The starting design is a helical minibinder of 94 residues, set against a DUF3168 domain-containing protein from Pseudomonadota. Its third helix lies across a patch of strands and loops on the target, while the following loop and fourth helix cover an adjoining area. All structures here are computed, and every gain or loss in binding is a prediction rather than a measurement.

Target sequence: MIPPVYSLLSTPAVTALVGTRIWQDEADAQPAGDYIVWSLLTAVPENNLSQLPPGDKCSISVDVFAETEQRRQKITQAARAAIEAHGYVLNLQSLGRETDTRLWRMSFDADLFYHR

Starting binder sequence: SISEAIELAKRLIEDPKNRELGEELLSSIRSLLSEAKDEDARFDLSRAAFFIEALVKQQKIIESGRARPSQLISPEQAKKMREIALENLREANQ

On the binder's third helix, Phe43, Ser46, Arg47 and Phe50 surround target Phe113. Binder Phe50, Phe51, Ala54, Ile73, Gln77 and Met81 gather around target Tyr88. Binder Ser70 makes a backbone hydrogen bond with target Asn91, and binder Lys80 forms a salt bridge with target Glu84.

Each candidate is made from, and compared with, the parent sequence, meaning the best design up to that point. Mutations are always in the binder.

## Candidate 1: positions 43 and 50

Phe43, which rests on target Phe113, Tyr114 and His115, changes to Asn. Phe50, lying against target Lys57, Gly87, Tyr88 and Asp111 through Phe113, changes to Tyr.

Predicted binding is much weaker, so the parent stays. Asn43 retains only target His115. Tyr50 hydrogen-bonds to the backbone of target Asp111 but leaves Gly87 and Leu112, and binder Arg47 loses its bond to the backbone of target Ala85. The new hydrogen bond probably cannot repay the lost nonpolar packing.

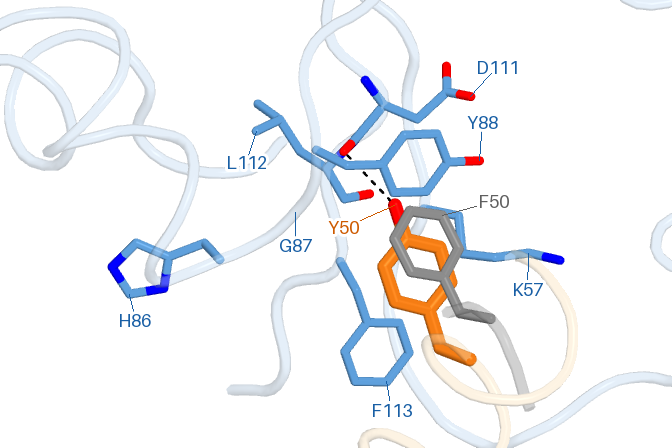
Phe50 to Tyr near target Lys57, Tyr88, Asp111 and Phe113, with the old side chain gray, the new one orange and target residues blue. Dashes in these pictures mark polar contacts in a single prediction; the description keeps to bonds found in a majority of the models.

## Candidate 2: positions 53, 72 and 81

The mutations are Glu53 to Asp, Leu72 to Ala and Met81 to Arg. Glu53 and Leu72 only graze target Lys57 and Leu90, respectively, while Met81 packs against target Tyr88.

The set is predicted to be highly damaging, and no reliable binding arrangement emerges. Placing a charge where methionine covers the tyrosine ring is one possible cause.

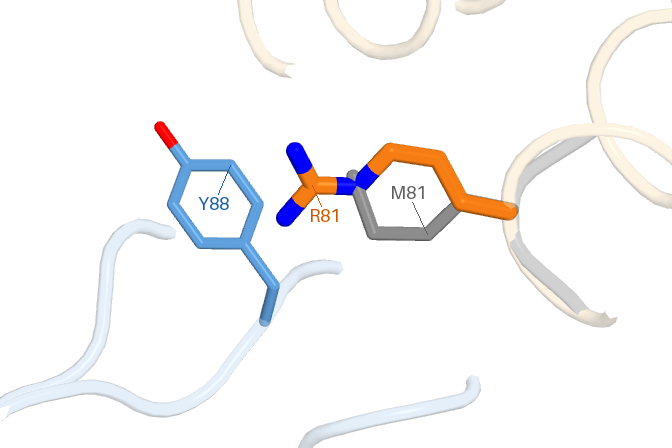
Met81 to Arg beside target Tyr88, overlaid on the parent's pose.

## Candidate 3: positions 50, 70 and 73

This candidate combines Phe50 to Trp, in the middle of the interface, with two loop mutations: Ser70 to His, at the backbone bond to target Asn91, and Ile73 to Phe, against target Tyr88.

The modelled interface deteriorates sharply. Trp50 keeps the same neighbours and Phe73 adds target Leu90, but His70 loses the backbone bond. The larger rings may prevent the loop from seating properly.

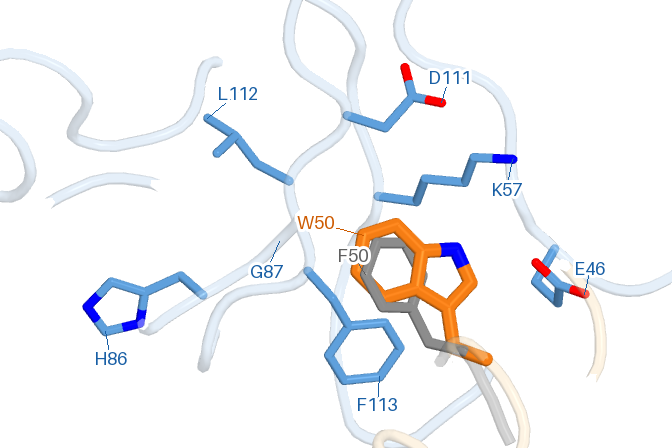
Phe50 to Trp among target Lys57, Gly87, Asp111 and Phe113.

## Candidate 4: positions 54, 57 and 80

Ala54, which sits against target Tyr88, becomes Leu. Binder Lys57, with no lasting contact, becomes Ser, and Lys80, the partner of target Glu84, becomes Tyr.

These mutations are expected to reduce affinity greatly, and the binder cannot be placed with confidence. Leucine may overfill a space suited to alanine, and tyrosine cannot form the salt bridge.

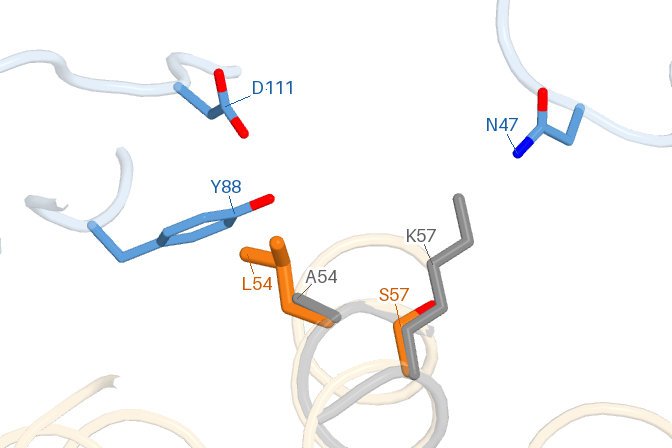
Ala54 to Leu and Lys57 to Ser near target Tyr88 and Asp111, overlaid on the parent's pose.

## Candidate 5: positions 43, 47 and 50

Three residues bordering target Phe113 change: Phe43 to Tyr, Arg47 to Pro and Phe50 to Tyr. Arg47 also hydrogen-bonds to the backbone of target Ala85.

Predicted binding is far weaker, with no dependable pose. Proline lacks the amide hydrogen that a helix needs, so it may distort the main binding helix, although the tyrosines could contribute too.

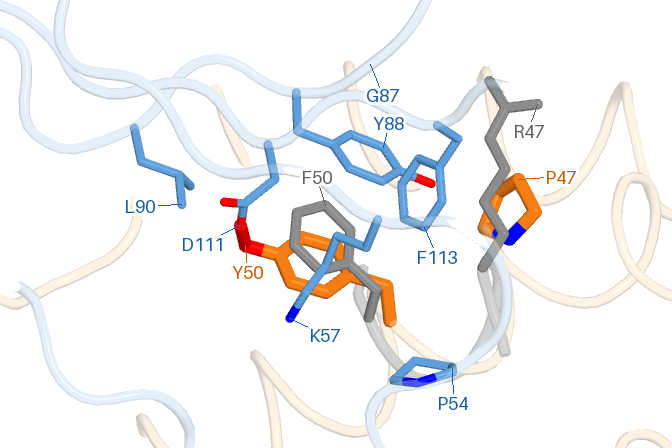
Phe50 to Tyr and Arg47 to Pro near target Lys57, Tyr88 and Phe113.

## Candidate 6: positions 46, 70 and 77

Ser46, touching target Pro54 and Phe113, becomes Gln. Ser70, bonded to target Asn91, becomes Asn, as does Gln77, which lies on target Glu84 and Tyr88.

The modelled interface improves, and this becomes the parent sequence. Gln46 reaches target Leu52 and Pro53 while keeping Phe113, though binder Arg42 slips off target Pro54. Asn70 preserves the backbone bond. Asn77 keeps its packing and adds a hydrogen bond to the backbone of target Val89. Longer reach at 46 and a better placed amide at 77 are both plausible contributors.

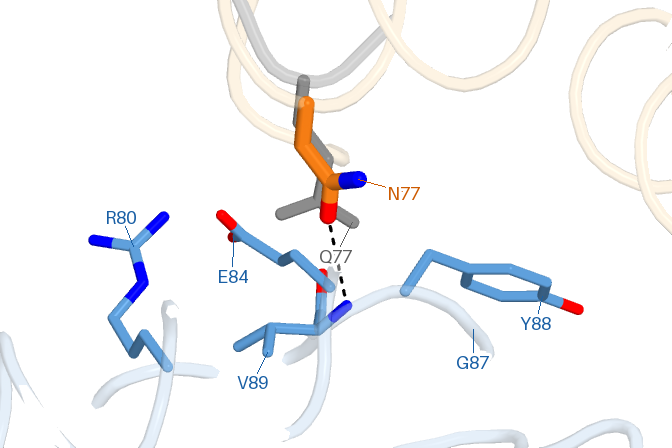
Gln77 to Asn beside target Glu84, Tyr88 and Val89.

## Candidate 7: positions 33, 46 and 72

Leu33, which has no regular target partner, changes to Tyr. Gln46, on target Leu52, Pro53 and Phe113, changes to Asn, and Leu72, brushing target Val89 and Leu90, changes to Met.

The combination is predicted to be tolerated, without a gain, and the parent is kept. Asn46 holds only target Phe113, but Tyr33 takes over Leu52 and Pro53, with binder Arg30 and Ala49 also meeting target Leu52. Met72 remains peripheral. The gains and losses may simply cancel.

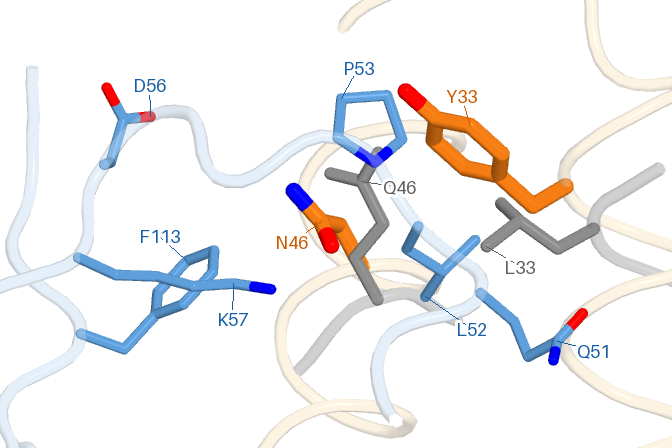
Gln46 to Asn and Leu33 to Tyr near target Leu52, Pro53 and Phe113.

## Candidate 8: positions 43 and 72

Phe43 to Asn replaces the ring lying on target Phe113 and His115. Leu72 to Phe alters a light contact with target Val89 and Leu90.

A large drop in affinity is expected. Asn43 hydrogen-bonds to target His115 but leaves Phe113, Phe72 hardly engages, and binder Asn77 comes off target Tyr88. As in candidate 1, a small polar group seems a poor substitute for the ring at 43.

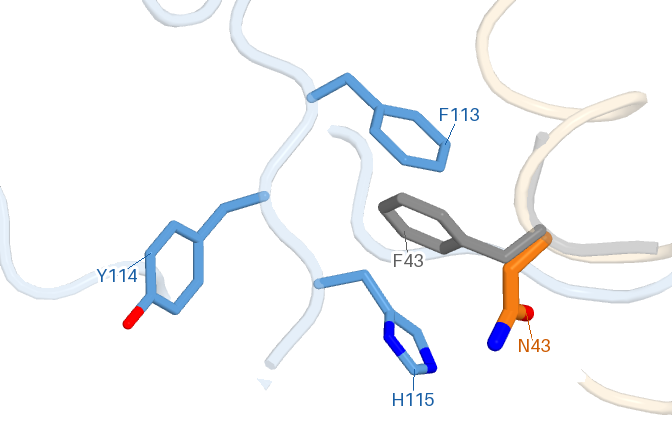
Phe43 to Asn beside target Phe113, Tyr114 and His115.

## Candidate 9: positions 42 and 60

The mutations are Arg42 to Gln and Lys60 to Ala. Neither old residue touches the target consistently in the parent.

Predicted binding is stronger, and both are carried forward. Gln42 settles on target Pro54, while Ala60 makes no steady contact. Binder Phe43 gains target Pro54 and Gly55, and binder Gln46 hydrogen-bonds to the Gly55 backbone. Removing long, charged side chains may let the helix sit closer to this loop.

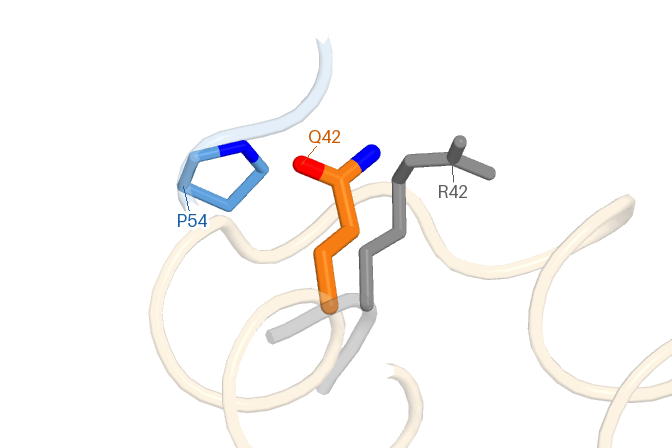
Arg42 to Gln next to target Pro54.

## Candidate 10: positions 46 and 81

Gln46, packed on target Pro53, Gly55 and Phe113 and bonded to the Gly55 backbone, becomes Phe. Met81, on target Tyr88, becomes Trp.

The pair is predicted to be very damaging, leaving the pose uncertain. Phenylalanine cannot supply the side-chain hydrogen bond, and either ring could crowd its site.

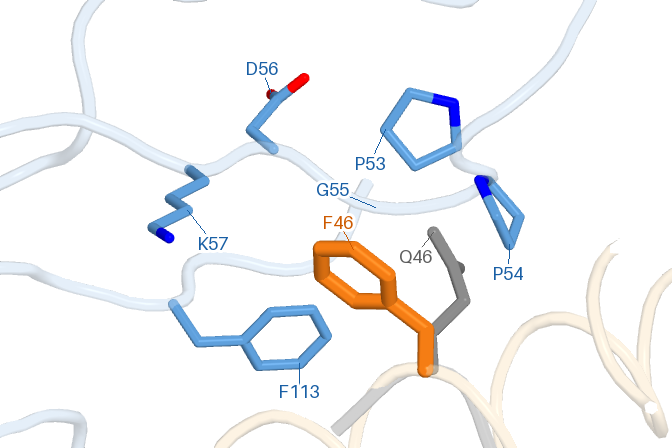
Gln46 to Phe near target Pro53, Gly55 and Phe113.

## Candidate 11: positions 42, 53 and 70

Gln42, resting on target Pro54, changes to Asp. Glu53, without a stable partner, changes to Tyr, and Asn70, bonded to target Asn91, changes to Trp.

The modelled interface deteriorates, so the parent stands. Trp70 keeps the backbone bond, Tyr53 reaches target Asn48, Gln51 and Leu52, and binder Phe50 adds target Leu49 and Leu52. However, Asp42 loses its contact, and binder Phe43 leaves target Pro54, Gly55 and Tyr114. The new packing seems to be worth less than what it displaces.

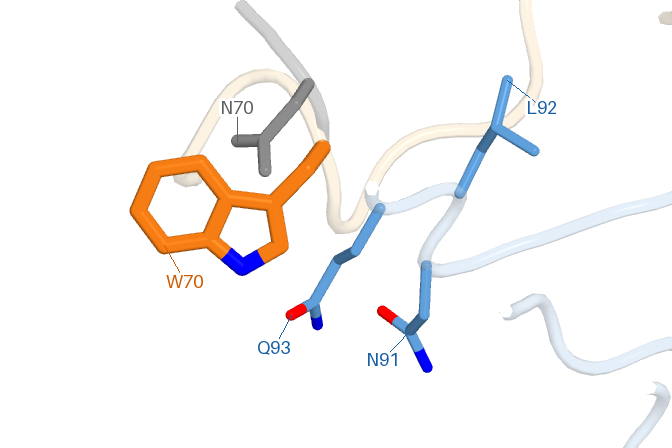
Asn70 to Trp alongside target Asn91, Leu92 and Gln93.

## Candidate 12: positions 47 and 80

Arg47 to Asn shortens the side chain that lies on target Phe113 and bonds to Ala85. Lys80 to Leu removes the positive charge beside target Glu84.

Predicted binding weakens greatly. Asn47 keeps only Phe113, and Leu80 scarcely reaches the target. The binder shifts, with its Gln42, Phe50 and Phe51 losing target Pro54, Gly87 and Tyr88, respectively. The two long, basic residues may help hold the binder in position.

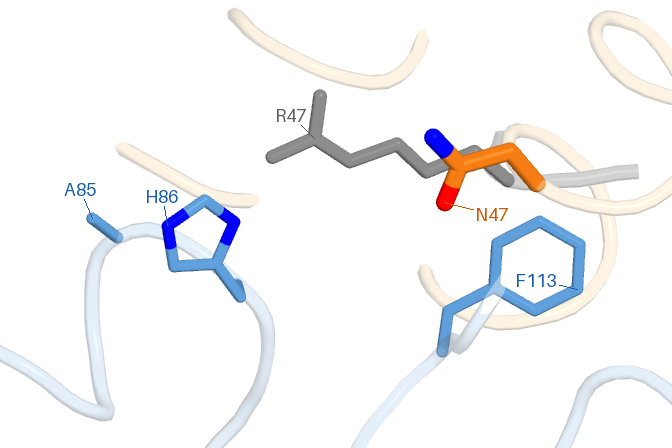
Arg47 to Asn near target Ala85, His86 and Phe113.

## Candidate 13: positions 43, 47 and 77

Phe43, spanning target Pro54, Gly55 and Phe113 through His115, becomes Tyr. Arg47 and Asn77, bonded to the backbone of target Ala85 and Val89, become Ser and Phe, respectively.

The result is a steep fall in expected affinity. Tyr43 keeps the same partners, but both hydrogen bonds disappear and binder Phe51 leaves target Tyr88. A loosened hold around Tyr88 is a likely cause.

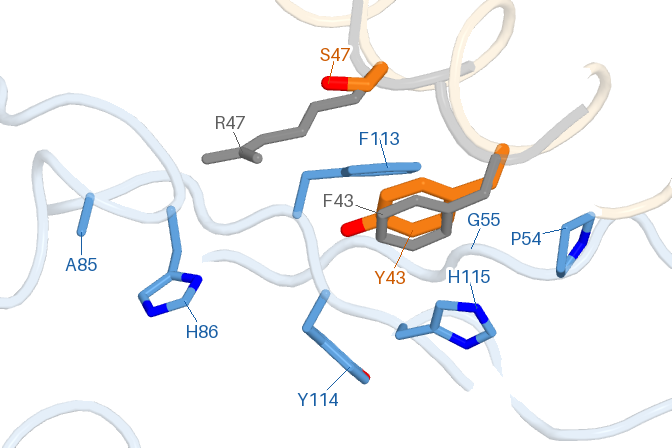
Phe43 to Tyr and Arg47 to Ser near target Pro54, Ala85, Phe113 and His115.

## Candidate 14: positions 46 and 50

Gln46, bonded to target Gly55, changes to Met. Phe50, seated between target Tyr88 and Phe113, changes to Glu.

Predicted binding is much weaker, and no convincing complex forms. Burying a carboxylate between aromatic rings, close to target Asp111, is probably costly, and methionine gives up the glutamine's hydrogen bond.

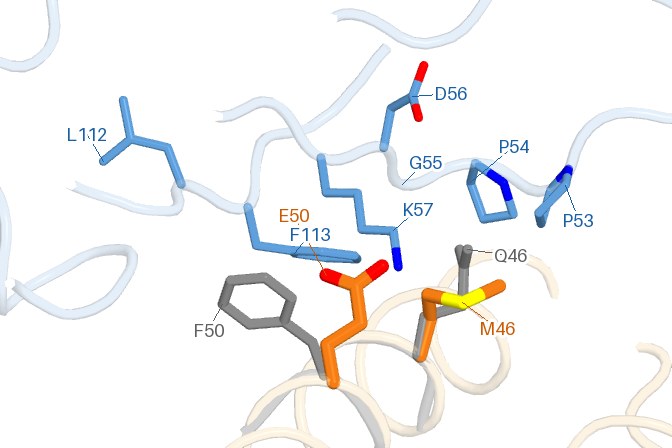
Phe50 to Glu and Gln46 to Met near target Gly55, Lys57 and Phe113, overlaid on the parent's pose.

## Candidate 15: positions 43 and 46

The mutations are Phe43 to Tyr and Gln46 to Ala. Both old residues touch target Gly55 and Phe113.

Together they are predicted to be damaging. Tyr43 retains only target Phe113 and His115, and Ala46 only Phe113. Binder Gln42 loses target Pro54, and binder Phe50 loses target Gly87. Since Tyr43 keeps its partners in candidate 13, the alanine is the likelier reason that the target loop is released.

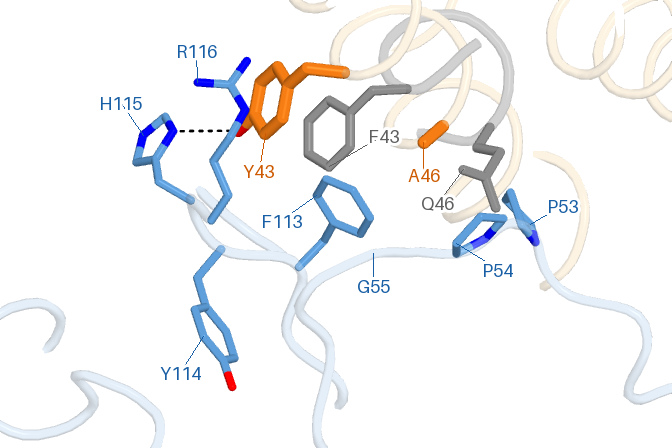
Phe43 to Tyr and Gln46 to Ala near target Pro54, Gly55, Phe113 and His115.

## Candidate 16: positions 73 and 88

Ile73, now touching target Tyr88 and Leu90, becomes Val. Binder Asn88, which has no persistent contact, becomes Ser.

The pair is predicted to be advantageous and joins the parent sequence. Val73 touches only target Tyr88, Ser88 remains uninvolved, and binder Arg47 loses its bond to target Ala85. These contacts do not explain the gain, though a smaller residue might let the loop fit more comfortably.

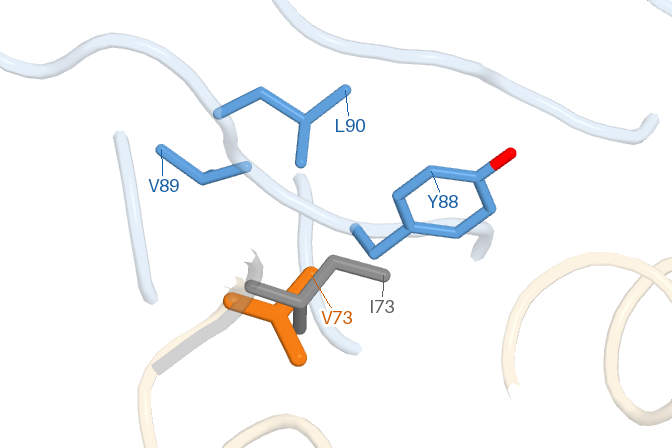
Ile73 to Val beside target Tyr88, Val89 and Leu90.

## Candidate 17: positions 47, 72 and 80

Arg47, on target Phe113, changes to Glu. Leu72, skimming target Leu90, changes to Trp, and Lys80, against target Glu84, changes to Tyr.

Affinity is expected to fall substantially, and the binder's placement is unreliable. Reversing one positive charge and removing another may be unfavorable near target Glu84, and the bulky tryptophan could add strain.

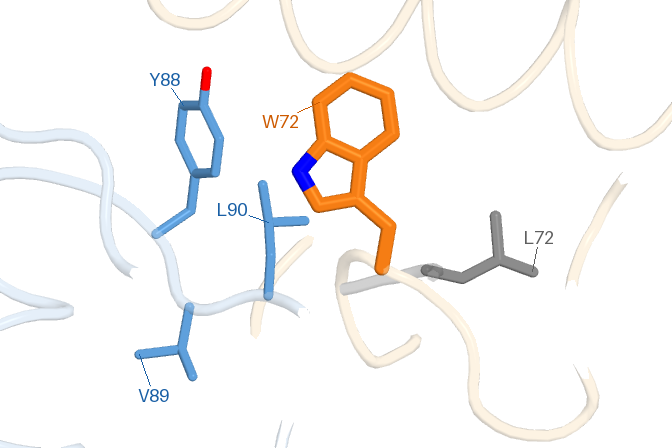
Leu72 to Trp near target Tyr88, Val89 and Leu90, overlaid on the parent's pose.

## Candidate 18: positions 43, 46 and 73

Phe43 to Tyr and Gln46 to Ala again alter the residues covering target Gly55 and Phe113. Val73, on target Tyr88, returns to Ile.

The modelled interface deteriorates severely. Ile73 regains target Leu90, but binder Asn70 packs less against target Asn91. Binder positions 42, 43 and 46 all lose the target loop from Pro53 to Gly55. This echoes candidate 15 and suggests that the loop is an important anchor.

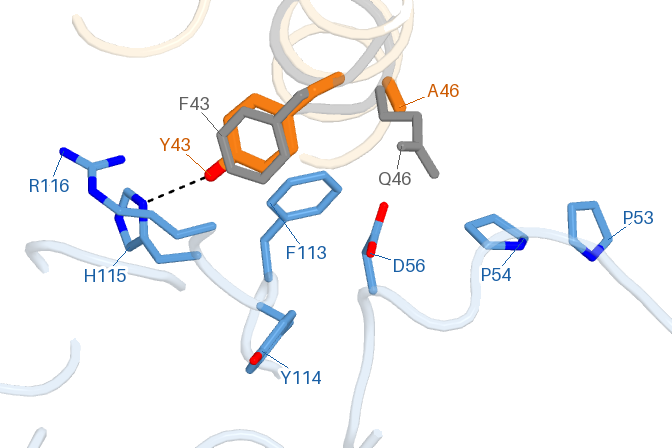
Phe43 to Tyr and Gln46 to Ala near target Pro53, Pro54, Phe113 and His115.

## Candidate 19: positions 46, 47 and 77

Gln46 and Asn77, which bond to the backbone of target Gly55 and Val89, become Leu and Thr, respectively. Arg47, lying on target Phe113, becomes Tyr.

Predicted binding is far weaker, with no trustworthy pose, and the parent is retained. Losing both amides probably removes hydrogen bonds on opposite sides of the interface, though the tyrosine may share responsibility.

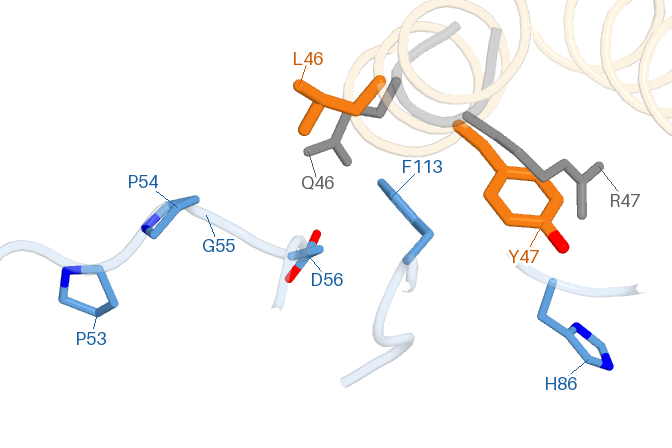
Gln46 to Leu and Arg47 to Tyr near target Gly55, His86 and Phe113.

## What this target wants

The best design is candidate 16. It carries Arg42 to Gln, Ser46 to Gln, Lys60 to Ala, Ser70 to Asn, Ile73 to Val, Gln77 to Asn and Asn88 to Ser. Its interface is modelled with confidence, and its predicted binding is much stronger than that of the starting design.

Final binder sequence: SISEAIELAKRLIEDPKNRELGEELLSSIRSLLSEAKDEDAQFDLQRAAFFIEALVKQQAIIESGRARPNQLVSPENAKKMREIALESLREANQ

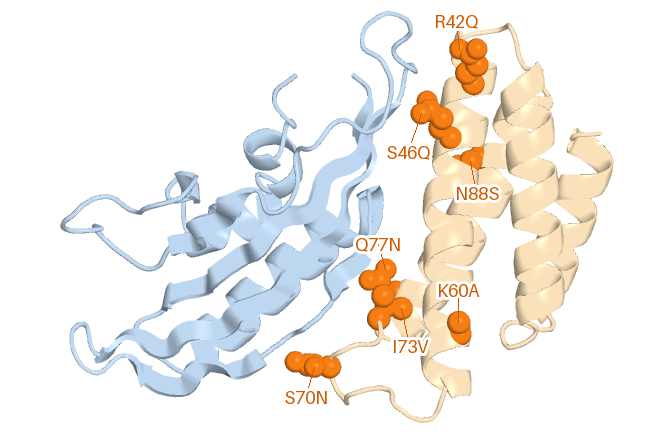
The final complex, with the target pale blue, the binder pale orange and side chains that differ from the start as orange spheres.

Because mutations come in groups, preferences at single positions are inferences. The predictions favor a nonpolar core around target Phe113 and Tyr88: phenylalanine at binder positions 43, 50 and 51, compact Ala54 and Val73, and flexible Met81.

Around that core, they favor neutral amides of suitable length. Binder Gln42 lies on target Pro54, while Gln46 and Asn77 bond to the backbone of target Gly55 and Val89. Binder position 70 pairs with target Asn91 through its backbone, so the loop's placement probably matters more than its side chain. Long, basic residues are best kept at binder 47, against target Phe113, and at 80, beside target Glu84.

The predictions disfavor polar or charged replacements in the core, proline in the third helix, extra bulk around target Tyr88, and new contacts that cost the binder its hold on the target loop from Pro53 to Gly55.